Substitutions in a minibinder against a DUF7352 protein

The target is a DUF7352 domain-containing protein from Bacillaceae, possibly one domain of a longer chain. Its site spans strands, loops and a helical segment, and mixes acidic, polar and hydrophobic side chains.

Target sequence: MKSIFKYNLKLVLTQNLELPEGAKVLSVANQKDQLVLWAIVDPKVKEMDDYTVVIGTTGDPLLDTASYMDFIGTVMFDNDTFVAHVFCEKL

Starting minibinder, 92 residues: GKEIEKALKEIMEAPPEEFTRKVIKLIRRLRELIKKFGKEEGIDKGEVAEARKKLRDALLRFLTEGARHPEKIDEIVKEFKEEIKRIVEDFL

Modelled complex:
Amino acid sequence: MKSIFKYNLKLVLTQNLELPEGAKVLSVANQKDQLVLWAIVDPKVKEMDDYTVVIGTTGDPLLDTASYMDFIGTVMFDNDTFVAHVFCEKL
Amino acid sequence: GKEIEKALKEIMEAPPEEFTRKVIKLIRRLRELIKKFGKEEGIDKGEVAEARKKLRDALLRFLTEGARHPEKIDEIVKEFKEEIKRIVEDFL
């Protein structure tokens, strides 16, 4: 049986994220000032896949290095004064 | 084997705009080797996993450096090509 799980992301330029094998990444959001990622996973699966997560801010020259990655979403913080564009690629 | 050597050659020959994609492709091939459990040419799963981890860590550093210094991307790509070559050759 699969479930939707929450995974906390750091507000950093790049990070590794591990999800159970077969996971389906759904979206990102701001939940109580925490950047979160939602994914459908089978919680019984022990094998893990690595994902590279890249976060860009509006206007910054990140897009060339992230142009090959899947865009997941845009999330706003601090009364919309900080905007995070989240990209993700399975390794 | 020969598949890994071909992937390394593709990385070394890649223009800067293709470098990331080629490195990710190699990292994915190493995961497939770990899952295959075949003993092709005496390759140790532990050694493959360690090489894959080193390549993943190098990729994260490359992406960070490239984002911070996009005007130096050609130089940064050259430096990371040599690091990747070293990781692969030590593994082989």

Binder helix 2 initially lies against target Y68, E89 and the C-terminal L91, while helix 3 meets target T14, Q15, N16 and D50. Each step alters the incumbent, the best design so far. All structures and outcomes here are computed predictions, untested by experiment.

1. I24→L scores far below the starting design, which is kept. In helix 2, I24 rests against target L91, whereas the leucine variant has no reliably modelled position on the target. The two side chains are isomers, so the difference probably lies in shape.

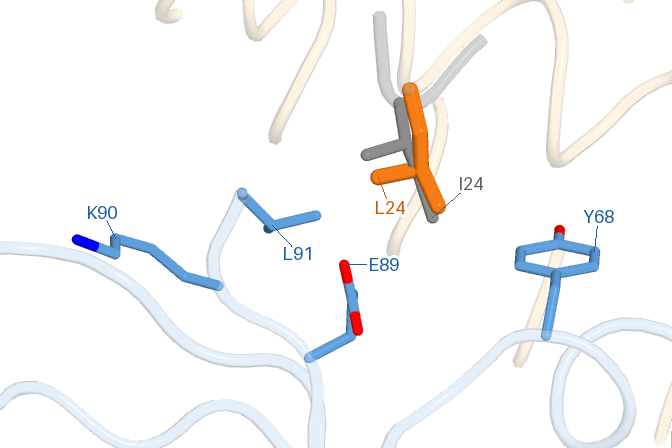
Binder I24→L near target Y68, E89 and L91, with the old side chain gray, the new one orange and target residues blue. Throughout, dashed lines are the polar contacts of just the one model drawn; the text follows the consensus of the predictions, so the two can differ.

2. L60→H is predicted to strengthen binding and becomes the incumbent. In helix 3, L60 touches target Q15. Histidine instead lies against target T14, N16 and T52 and hydrogen-bonds to T52, although binder R56 stops packing against target D50. A polar ring plausibly suits these polar strand residues, at least in this version of the binder.

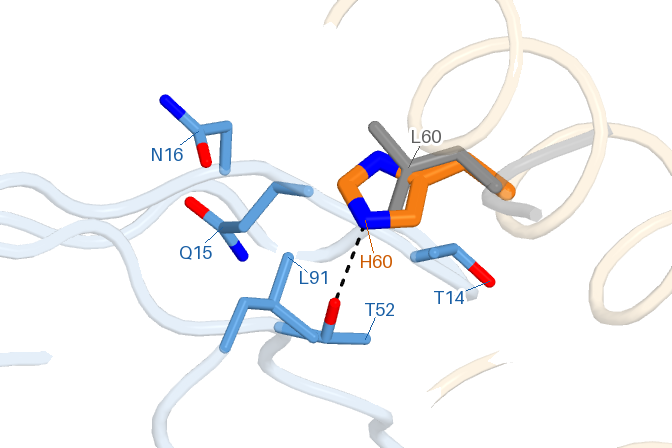
Binder L60→H near target T14, Q15, N16 and T52.

3. With R28→M, predicted affinity falls sharply, so arginine stays. From helix 2, R28 forms a salt bridge with target E89, hydrogen-bonds to the K90 backbone and leans on L91. Methionine is long but has neither the charge nor the side-chain donors, which may be why the variant cannot be placed with confidence.

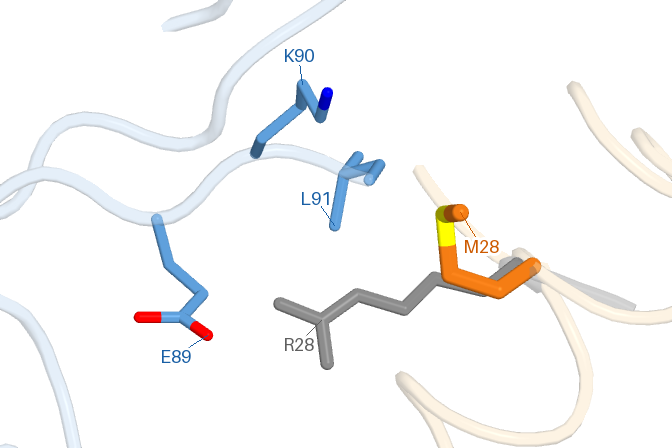
Binder R28→M laid onto the earlier pose, near target E89, K90 and L91.

4. L63→F scores below the incumbent and is discarded. Binder L63, in helix 3, contacts target T14. Phenylalanine meets target L13, T57 and F82 as the binder takes up a different pose, suggesting that the larger ring does not fit the original arrangement.

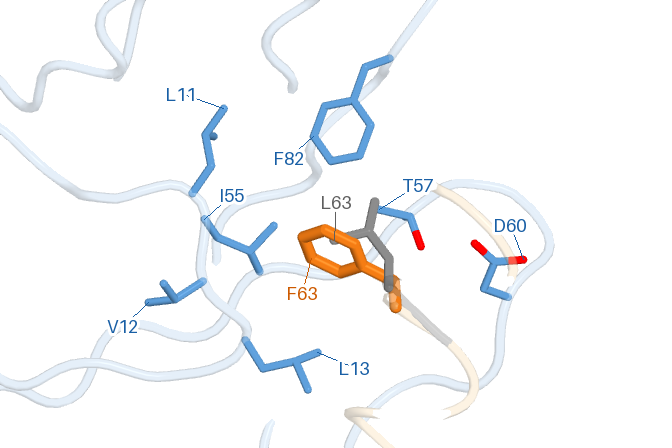
Binder L63→F near target L13, T57 and F82, with the old binder laid onto the new pose.

5. Predicted affinity decreases with R31→A, and the incumbent stands. R31 reaches from helix 2 to form salt bridges with target E21 and D49 and a hydrogen bond to the M48 backbone. Alanine makes no lasting contact, presumably because a methyl group has neither the reach nor the charge for this acidic patch.

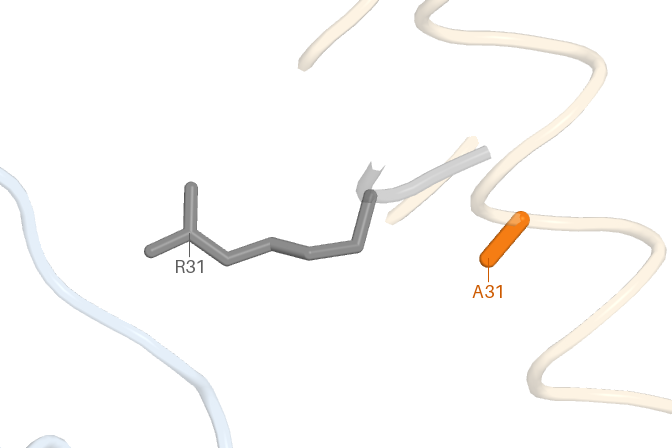
Binder R31→A, with the old binder laid onto the new pose and no target residue close enough to draw.

6. R28→N is predicted to weaken binding greatly and is rejected. The arginine's hold on target E89, K90 and L91 gives way to an uncertain placement of the whole binder. Asparagine can donate hydrogen bonds, but it is short and neutral. Together with step 3, this suggests that neither length nor polarity alone is enough.

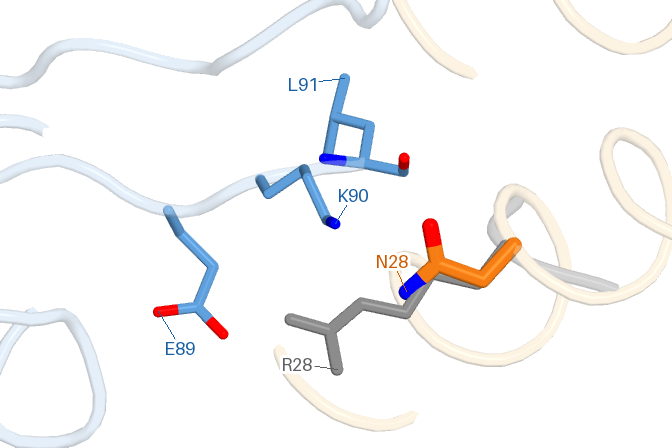
Binder R28→N laid onto the earlier pose, near target E89, K90 and L91.

7. R52→V scores far below the incumbent and is dropped. In helix 3, R52 pairs with target D50 and hydrogen-bonds to the L91 backbone, while the valine variant finds no dependable pose. Valine cannot make those bonds, and its β-branched side chain is poorly suited to a helix, but this step does not separate the possible causes.

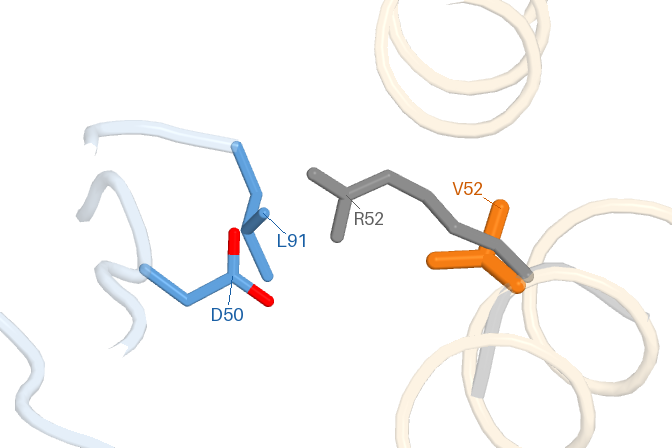
Binder R52→V laid onto the earlier pose, near target D50 and L91.

8. With G46→E, predicted affinity rises, and the new incumbent carries G46→E + L60→H. Neither glycine nor glutamate makes a persistent target contact from this helix 3 position, so contacts do not explain the gain. Glutamate favors a helix more than glycine does and may steady the binder itself.

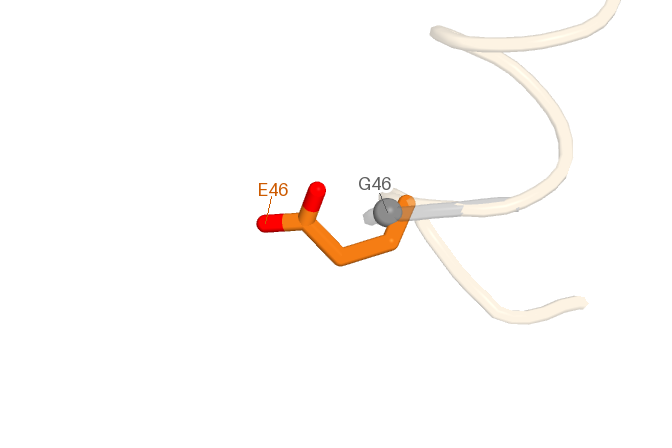
Binder G46→E, with no target residue close enough to draw.

9. I24→L, made in this new background, scores far below the incumbent and is not kept. I24 now sits against target Y68, E89 and L91, but leucine only grazes E89 and L91. Moving the branch outward along the side chain appears to loosen the fit in this arrangement.

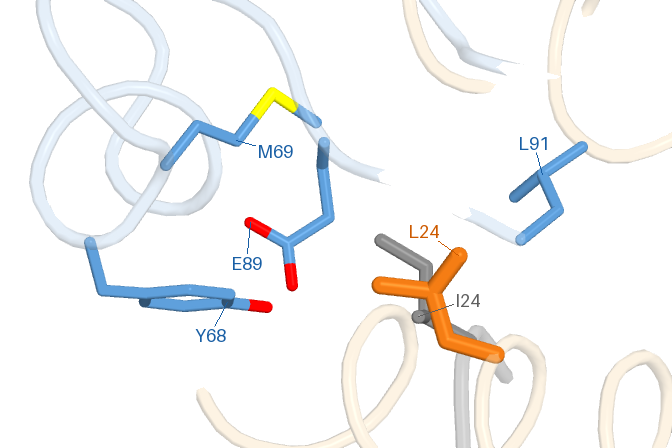
Binder I24→L near target Y68, M69, E89 and L91.

10. L63→F is again predicted to weaken binding, so leucine stays. Its contact with target T14 is exchanged for contacts with V12, L13, T57 and F82 in an altered pose. As in step 4, reaching other hydrophobic residues does not seem to compensate for displacing the binder.

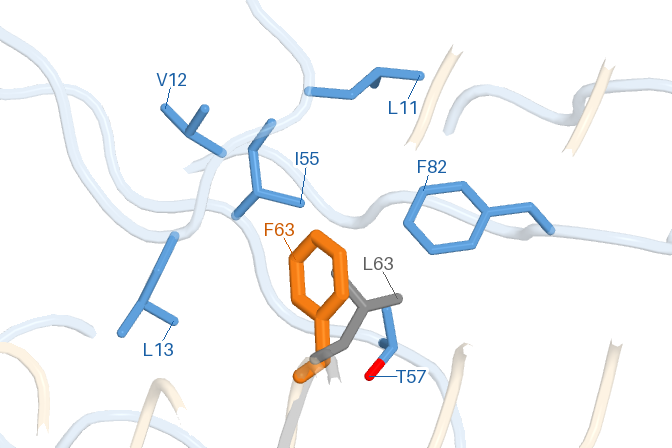
Binder L63→F near target V12, L13, T57 and F82, with the old binder laid onto the new pose.

11. Predicted affinity increases with H60→L, and this reversal of step 2 becomes the incumbent. Histidine's contacts with target T14, N16 and T52 give way to leucine's packing against Q15 and N16 and a backbone hydrogen bond to T14. Helix 2 also adjusts: binder T20 gains contacts with target L63 and T65, and binder V23 meets T65. Meanwhile binder I24 leaves target L91, and binder R31 loses salt bridges to target E21 and E47. Only position 46 distinguishes this comparison from step 2, so the preference at position 60 appears to depend on it.

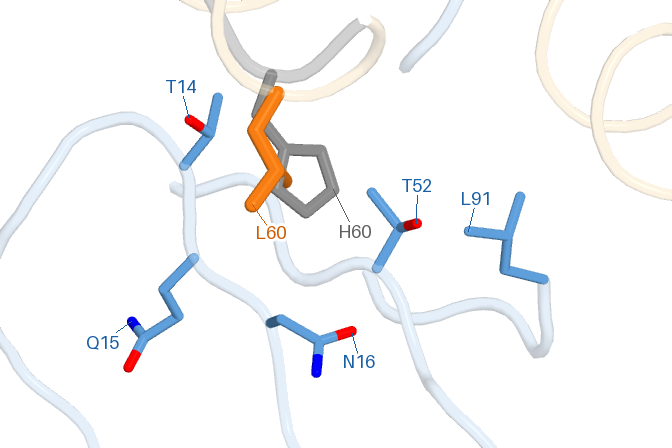
Binder H60→L near target T14, Q15, N16 and T52.

12. E32→K leaves predicted affinity about the same, and the incumbent is retained. Neither side chain engages the target consistently from this helix 2 position, which probably explains why reversing the charge matters so little.

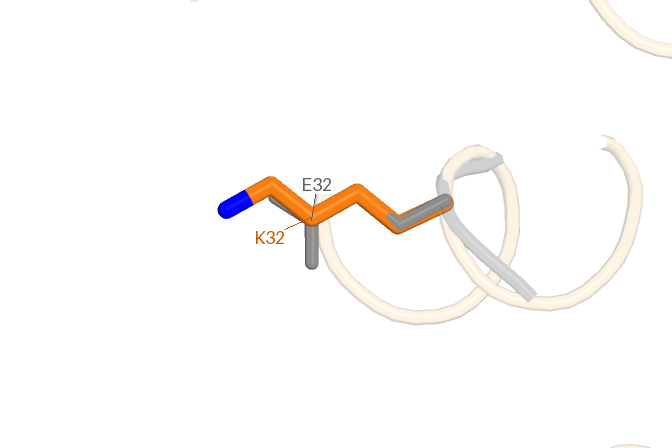
Binder E32→K, with no target residue close enough to draw.

13. With R52→L, predicted affinity falls steeply, and arginine is kept. The variant has no trustworthy pose even though R52 no longer holds a steady target contact, so the contacts leave this loss unexplained. Leucine suits helices well, so β-branching cannot account for both this result and step 7. The positive charge may matter near the acidic site or within the binder.

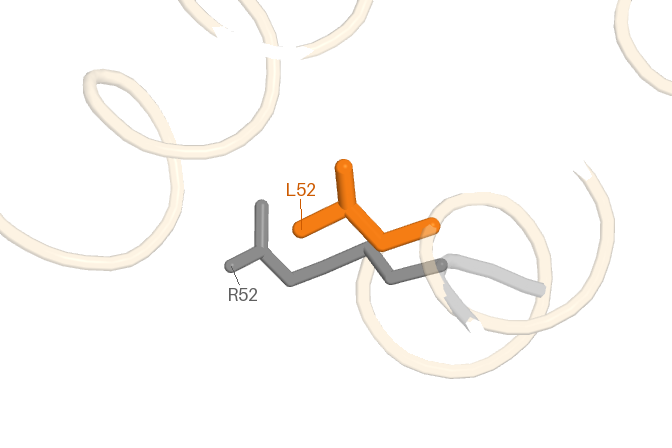
Binder R52→L, with no target residue close enough to draw.

14. T20→I scores far below the incumbent and is discarded. In helix 2, T20 touches target L63 and makes a backbone hydrogen bond to T65, whereas isoleucine only rests against T65. Binder V23 loses target T65, binder I24 shifts from target T52 and T65 to E89 and L91, and binder R31 regains target E21. The bulkier, nonpolar side chain may unseat this end of the helix.

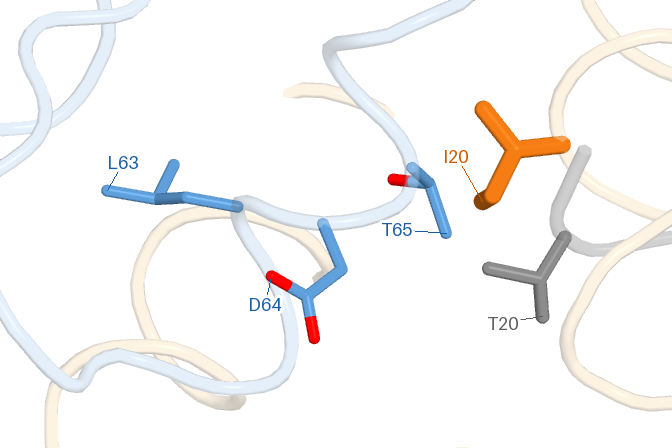
Binder T20→I near target L63, D64 and T65.

15. I27→L is predicted to weaken binding greatly, so isoleucine stays. Both side chains reach target L91 from helix 2, and the changes appear elsewhere. Binder T20 loses target L63 and trades its backbone hydrogen bond to T65 for packing and a different hydrogen bond there. Binder V23 leaves target T65, and binder I24 gains target L91. The shape at position 27 may therefore set how the helix lies.

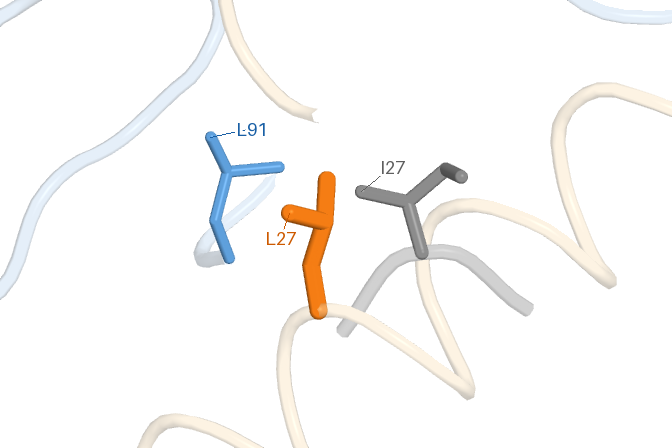
Binder I27→L near target L91.

16. I24→L scores about level with the incumbent, which is kept. I24 now contacts target T52, T65 and M69, and leucine preserves T52 and M69 while exchanging T65 for E89. The contrast with steps 1 and 9 suggests that these changed surroundings accommodate either isomer.

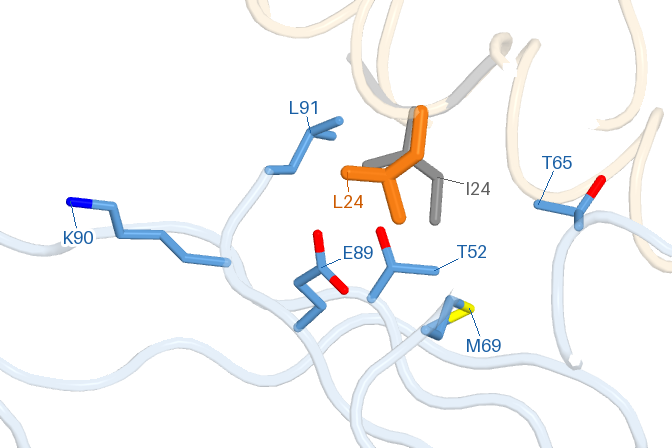
Binder I24→L near target T52, T65, M69 and E89.

The best design is the incumbent from step 11. It scores far above the starting design, although G46→E is its only net substitution.

Final sequence: GKEIEKALKEIMEAPPEEFTRKVIKLIRRLRELIKKFGKEEGIDKEEVAEARKKLRDALLRFLTEGARHPEKIDEIVKEFKEEIKRIVEDFL

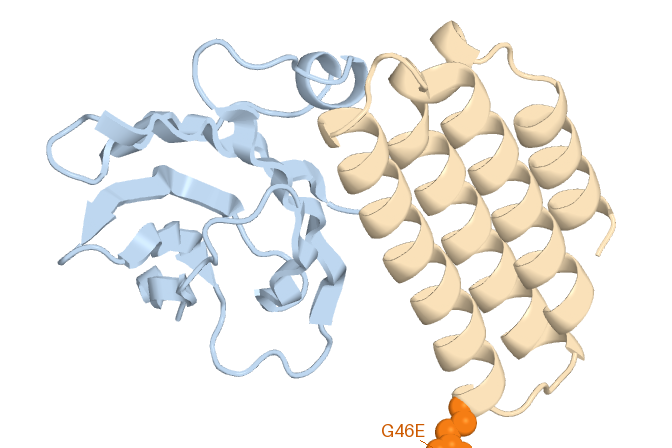
The final complex, with the target pale blue, the binder pale orange and the changed side chain, binder E46, as orange spheres.

Against this target, the predictions favor a helix 2 that combines close packing with positive charge. They prefer a small, polar threonine at binder position 20, beside target L63 and T65, and isoleucine at 27 against target L91. Isoleucine is also the safer choice at 24, facing target T52, T65 and M69, since leucine is tolerated in only one background. Arginines at binder positions 28 and 31 pair with target E89 and D50, respectively.

In helix 3, the predictions favor glutamate over glycine at 46 and arginine at 52, although neither has a steady contact in the final complex. With E46 present, leucine is preferred at 60, against target Q15 and N16, and leucine at 63 suits target T14 and T65. Binder R56 pairs with target E18 and D50, and binder T64 hydrogen-bonds to target T14, but neither is tested by substitution. The changes to avoid are removing the arginines at 28, 31 or 52, placing isoleucine at 20 or phenylalanine at 63, and treating leucine as interchangeable with isoleucine at 24 and 27.